# Fitting a helical minibinder to a plant TIR domain

The starting design is a 70-residue minibinder that lays its third helix across a largely hydrophobic face of a TIR domain-containing protein from the Asteraceae. All structures and mutation effects here come from a structural model, so they are plausible predictions that no experiment has checked.

Target: MSSTPTSSVQKSFKHEVFLSFRGEDTRKNFVDHLYHALHSKGITTYKDDKNITKGGKIDDQLLRSIEESRLFIIVFSKNYANSSWCLDELVKIMECQKMKEHTAYPIFYDVEPTEVRHQTGAVKRAFVKHEKEDDAERWRDALKEAARSGWVGVEDHF

Starting design: MTREELLELADKYIDIGSDEDLKKAKKILKKLKKEYPDDDEFMTQVITLMPALVLKMREAEEKKAAEAAQ

The predicted pose of the binder on its target:
Amino acid sequence: MSSTPTSSVQKSFKHEVFLSFRGEDTRKNFVDHLYHALHSKGITTYKDDKNITKGGKIDDQLLRSIEESRLFIIVFSKNYANSSWCLDELVKIMECQKMKEHTAYPIFYDVEPTEVRHQTGAVKRAFVKHEKEDDAERWRDALKEAARSGWVGVEDHF
Amino acid sequence: MTREELLELADKYIDIGSDEDLKKAKKILKKLKKEYPDDDEFMTQVITLMPALVLKMREAEEKKAAEAAQ
């Protein structure tokens, strides 16, 4: 007999920015530099360091952190698609981005947008171990969608 | 203006955050991305300003949409 509306809580953003990245791919301190630049402008930022732990399943706490973030910065790199953790994050990010209150902003770090969109080159090699997994098609769709929505010029989104 | 001066100007426009200043910042950062695509160190500086710009532009568009719905 009790029902509590929960939709109003999901409109409250705990973080302005959520950073999704593969830590082993970025040159020294790129993501730390980005984090500090955002922090210096007073932008609350969640930096997901747990993606280093391979084999871990994305948990409810991480899913909620994604839902509570307004802007998603996705640092695509040559081994991003090797990590099922990163791919699971990406699927959730792209689900949230479809709601108008969220925005995804990809950064292509040493990869081309077309490599991510079409899963070619380094991205294809990183993804190969996932080809027979049940989630493979969902992960491919998320990569394609994120690379389309993430024109670095920004004008296509605003 | 040097590219460093342009970057500082874009940063200032983002901090001010008016609609006009955000448009100026966007033009500056777009120009810098096109002119220096192979300078990784400089491009890192340009890219680190983009999220702040995007957030402020999104907030401005949401405010206009809310006002227009009234």

Along helix 3, binder T44, I47 and T48 cover the area around target F30 and L34, while P51, V54 and L55 meet target strand residues I73, Y105 and L71. Farther on, binder R58 hydrogen-bonds to target T103 and the K100 backbone. From helix 1, binder D11 and D15 form salt bridges with target K41.

Each mutant is built on and compared with the reference, the best design so far. Residues are the binder's unless marked as the target's.

## Helix 2 and the length of helix 3

K26->R leaves predicted binding about the same. The helix 2 lysine only grazes target G153, V154 and E155, and arginine finds no lasting contact, so the starting design remains the reference.

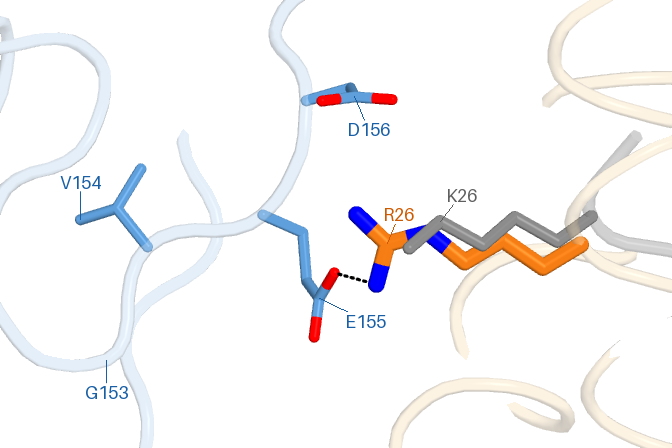
K26->R beside target G153 to D156, with the old side chain gray, the new one orange and target residues blue. Throughout, dashed lines are the polar contacts of just the one model drawn; the text follows the consensus of the predictions, so the two can differ.

L49->N/R58->W is predicted to diminish binding. Position 49 still brushes target K41. In a shifted pose, tryptophan lies against target R70 and E101 and keeps the bond to T103, but loses the one to the K100 backbone, a possible source of the cost.

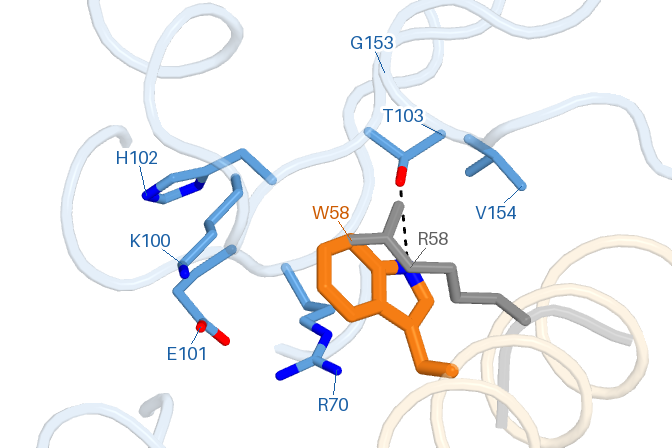
R58->W among target R70, K100, E101 and T103.

With D40->Y/I47->L, the modelled interaction gets much weaker. D40 originally skims target R27, and I47 rests on target F30 and I107. The mutant cannot be placed reliably, leaving no new contacts to explain the loss.

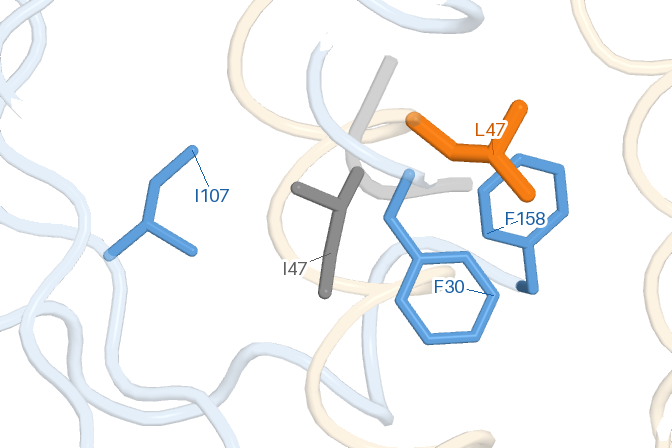
I47->L near target F30, I107 and F158.

P51->N sharply diminishes predicted binding. Proline sits against target I73, whereas the mutant has no dependable pose. A polar amide is probably a poor match for this greasy patch.

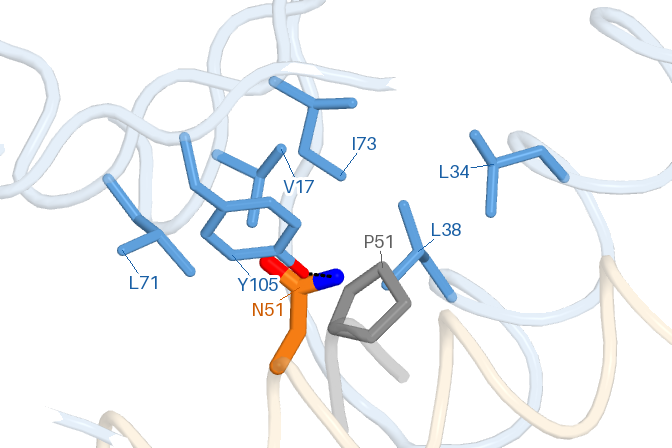
P51->N facing target V17, L38, L71 and I73.

T44->L/R58->S also makes the modelled interaction far weaker, and its placement is uncertain. Leucine adds bulk beside target F30, and serine is likely too short for arginine's hydrogen bonds. Either could be responsible.

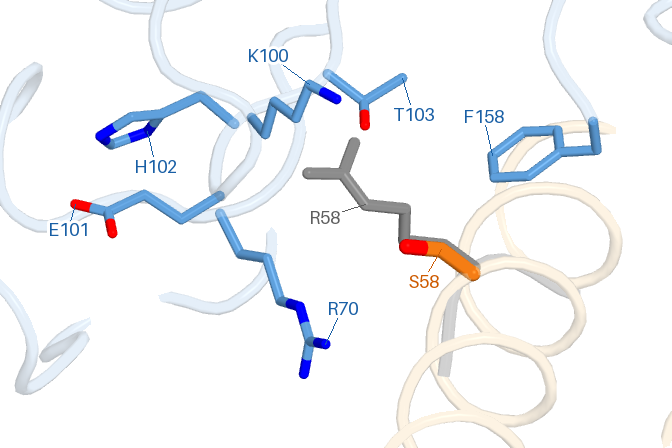
R58->S laid onto the reference pose, near target K100, E101 and T103.

## Over the target's strands

L55->A/E59->L has little effect on predicted binding. L55's contacts with target E16, I43 and L71 give way to an alanine contact with target R70 as the binder shifts. L59 has no steady partner but removes a negative charge near target E16, so a loss and a gain may cancel.

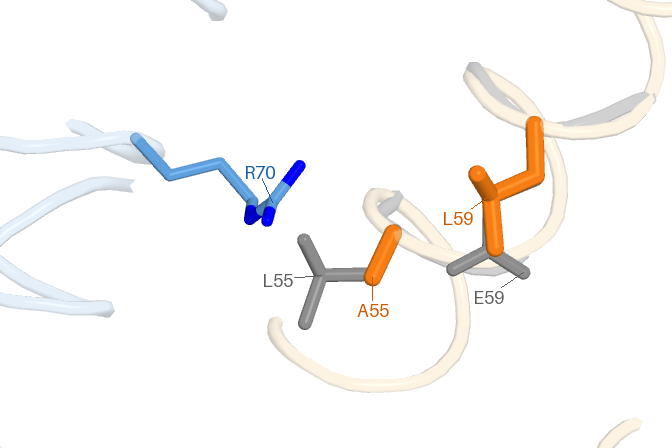
L55->A/E59->L near target R70, with the old binder laid onto the new pose.

For V54->T/E62->P, the modelled interaction holds roughly steady. Valine touches target Y105 and V154; threonine, in a shifted pose, hydrogen-bonds to target Y105 and touches L71 and T103. Proline gives up the salt bridge to target R70.

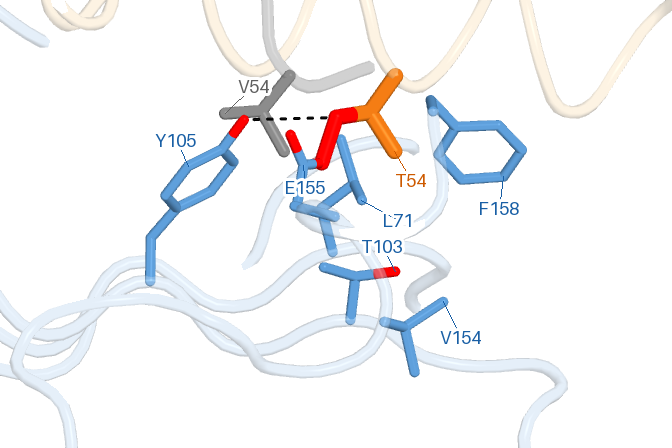
V54->T beside target L71, T103, Y105 and V154.

K33->Y/V54->F is likewise predicted to bind about as well as the reference. Position 33 gains a contact with target I107, and phenylalanine swaps target V154 for W151 while staying on Y105. The binder moves and D15 loses its salt bridge, perhaps offsetting the new packing.

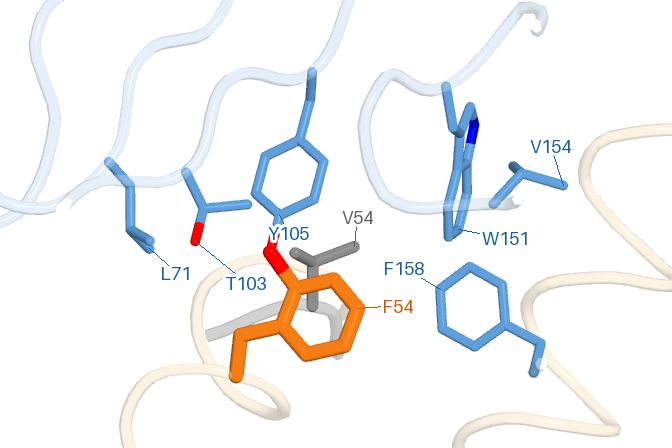
V54->F beside target Y105, W151 and V154.

A52->Q hardly changes predicted binding. Alanine's contact with target K41 disappears, glutamine finds no replacement, and the pose adjusts to bring D40 against target F30 and Y109. None of the mutations so far is kept.

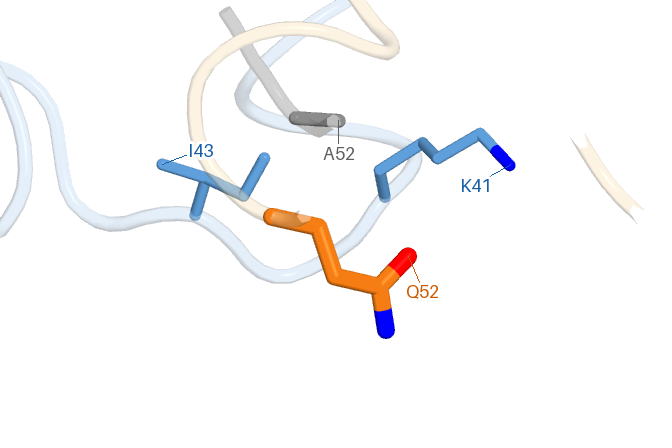
A52->Q near target K41 and I43.

## The hydrophobic face and its polar ends

K31->G/T44->V is predicted to boost binding greatly, and this mutant becomes the reference. Threonine leans on target F30; valine, in a shifted pose, reaches target F30, H33 and L34. Trading a hydroxyl for a methyl at nearly the same size plausibly suits this nonpolar spot. Position 31 makes no steady contact before or after, but glycine could affect helix 2, where K26 now meets target W151, so the credit cannot be divided.

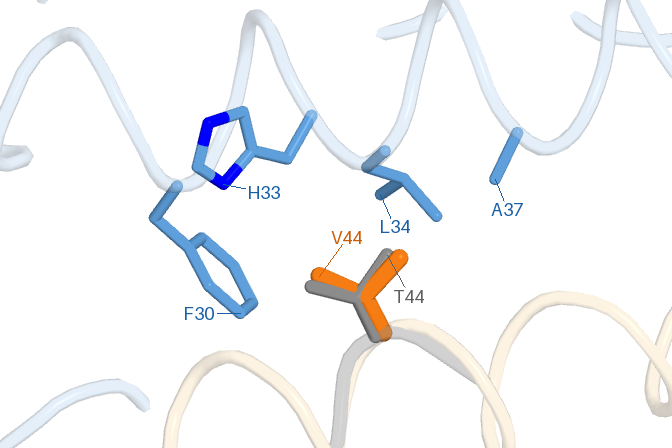
T44->V against target F30, H33 and L34, with the old binder laid onto the new pose.

D40->F/R58->N makes the modelled interaction much weaker. In the new reference, D40 forms a salt bridge with target R27 and a hydrogen bond with Y109. Phenylalanine can make neither, and simply rests on target F30 and H33. Asparagine keeps R58's bond to target T103 but loses those to the K100 and H102 backbone.

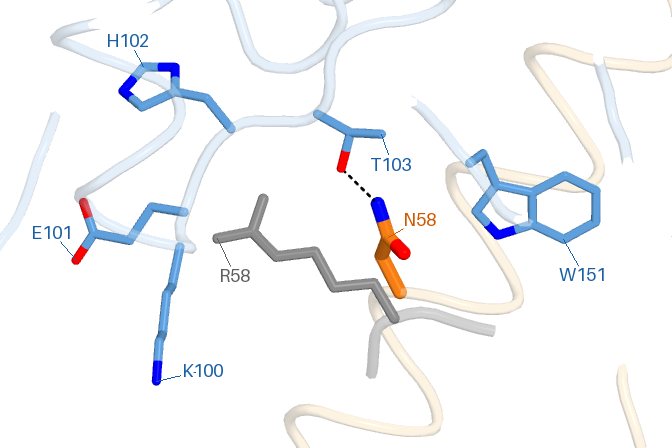
R58->N beside target K100 to T103.

With V54->I, the modelled interaction gets stronger, and the mutation joins the reference. Valine by now touches target L71 and T103. Isoleucine keeps both and extends to target Y105 and W151, suggesting that its extra carbon fills spare room. Neither threonine nor phenylalanine spans this whole set in the earlier mutants.

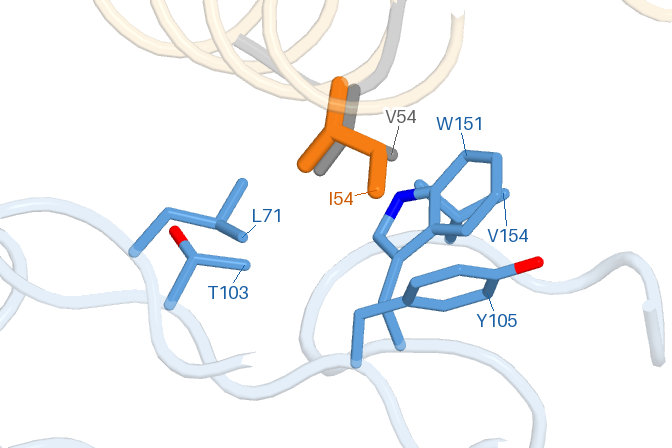
V54->I among target L71, T103, Y105 and W151.

Predicted binding falls steeply with E41->Q/V44->W. E41's hydrogen bond to target H33 and V44's packing both vanish, and the binder adopts a different pose in which neither new residue holds a contact. Tryptophan may simply be too large for valine's place.

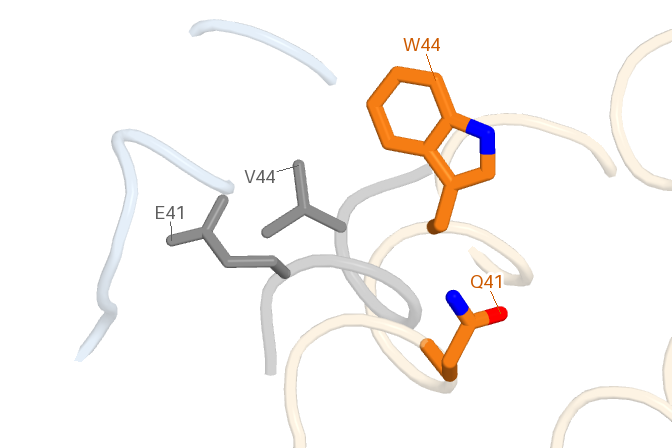
E41->Q/V44->W, with the old binder laid onto the new pose and no target residue close enough to draw.

## Beside the target's C-terminal loop

L29->T/I47->T is predicted to diminish binding severely. Position 29 loses its faint touch on target F158, and position 47 trades target I107 for F158 while staying on L34. The pose shifts and K26 loses a salt bridge to target D156. Smaller, more polar side chains may support the hydrophobic interface less well.

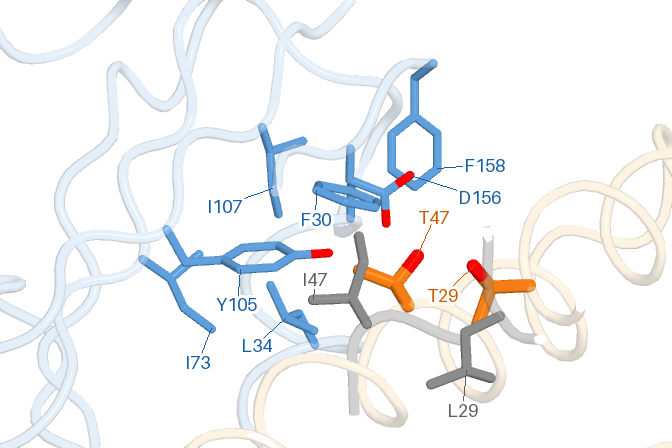
L29->T/I47->T near target L34, I107 and F158.

L29->W leaves the modelled interaction far weaker too. Where leucine only skims target F158, tryptophan presses on target Y105 and V154. However, K26 parts from target D156, K30 from target F158, and I54 from target T103, while R58 approaches the like charge of target R70. The large ring may disturb its neighbours more than it helps.

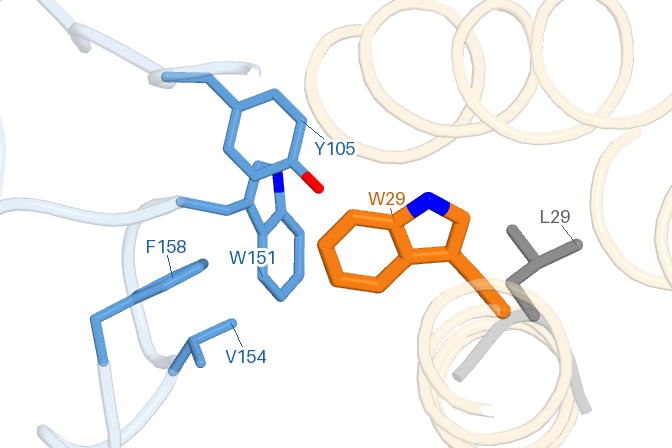
L29->W among target Y105, W151, V154 and F158.

## The charged rim

L49->E/R58->K greatly diminishes predicted binding. Glutamate turns a glancing contact with target K41 into a salt bridge. Lysine keeps the bonds to target K100 and T103 but drops the one to the H102 backbone, and the pose shifts. These modest changes do not account well for so large a loss.

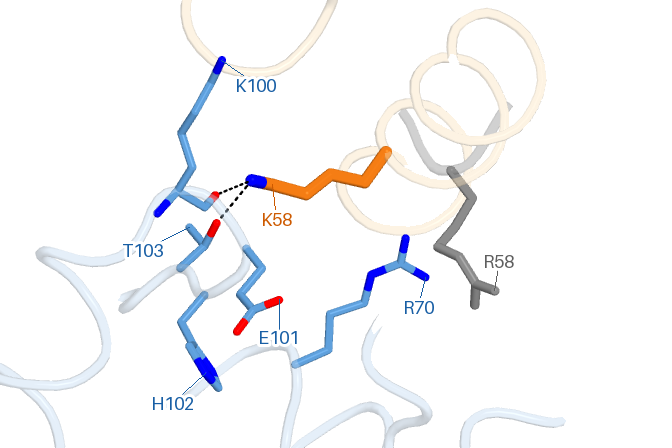
R58->K near target K100, H102 and T103, with the old binder laid onto the new pose.

After D40->M/L49->W, the modelled interaction is again much weaker. Tryptophan settles against target K41, and methionine still touches target Y109, but aspartate's hydrogen bond and salt bridge are gone. As with phenylalanine, losing the carboxylate may matter.

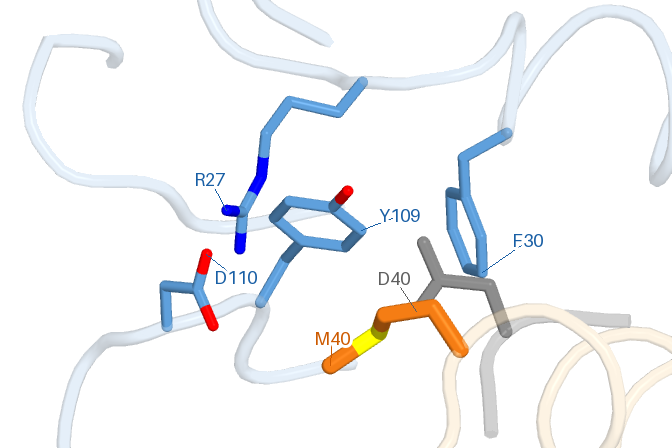
D40->M beside target R27, F30 and Y109.

## The centre of the interface

V44->L/P51->Y is predicted to diminish binding drastically. In the reference, V44 fits against target F30, H33 and L34, and P51 against target V17. The mutant has no trustworthy placement, possibly because larger side chains crowd these sites.

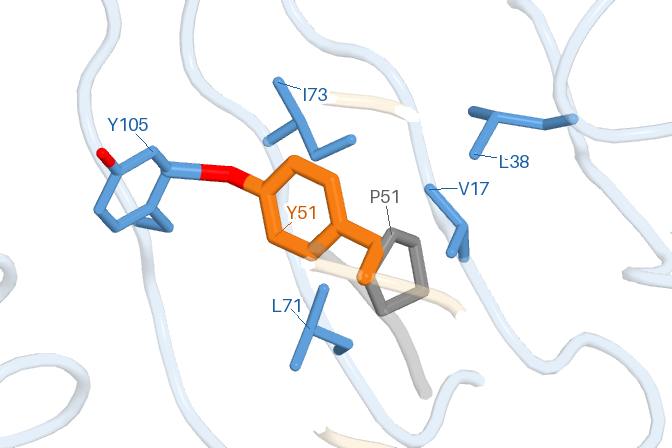
P51->Y facing target V17, L38, L71, I73 and Y105.

K33->E/P51->A is predicted to boost binding, and both mutations are kept. Position 33 leaves target F158 to hydrogen-bond with target Y105. Alanine gives up proline's contact with target V17 and lightly touches target L38, I43, L71, I73 and Y105. Small, nonpolar and helix-friendly, it may let helix 3 seat better, though neither mutation is tested alone. L22 and K23 also reach target F158. The contacts of K26 with target D156 and K30 with target F158 are lost here too, so they appear dispensable.

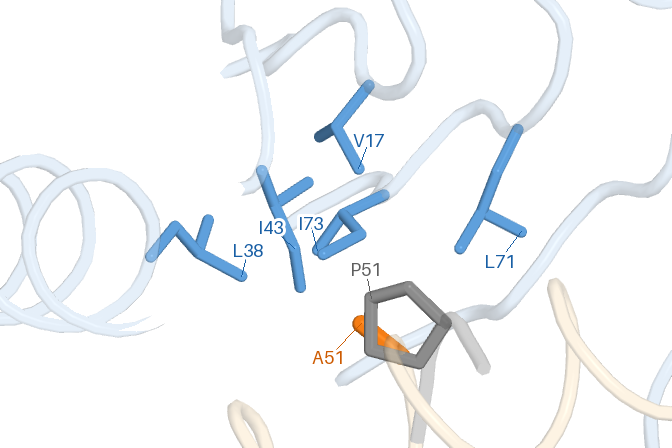
P51->A facing target V17, L38, I43, L71 and I73.

## The whole interface

The best design carries K31->G/K33->E/T44->V/P51->A/V54->I, and its modelled interaction is far stronger than the starting design's, with a confidently predicted interface.

Final design: MTREELLELADKYIDIGSDEDLKKAKKILKGLEKEYPDDDEFMVQVITLMAALILKMREAEEKKAAEAAQ

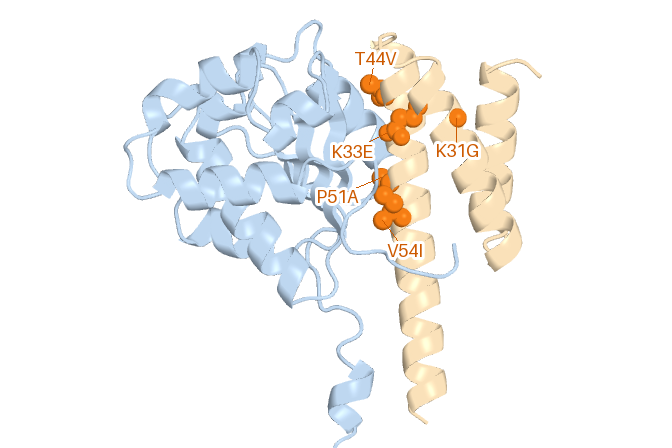
The final complex, with the target pale blue, the binder pale orange and side chains that differ from the start as orange spheres.

The predictions favor a helix with a stripe of modestly sized nonpolar side chains: valine at 44 against target F30, H33 and L34, isoleucine at 47 by target I107, a small residue such as alanine at 51, and isoleucine at 54 between target L71, T103, Y105 and W151. Only the gain at 54 is isolated by a single mutation.

Around that stripe, they favor keeping aspartate at 40 by target Y109 and arginine at 58 by target E101. Every replacement of these accompanies weaker predicted binding, though always alongside another mutation. Helix 2 adds support along target W151 and F158, with E33 bonding to target Y105.

The changes to avoid, on this evidence, are asparagine at 51 and tryptophan at 29, and, less certainly, bulky residues at 44 or 51 and substitutions at 47 or 49. A new contact or salt bridge is no guarantee of stronger predicted binding on this surface, where close fit seems to count for more than size.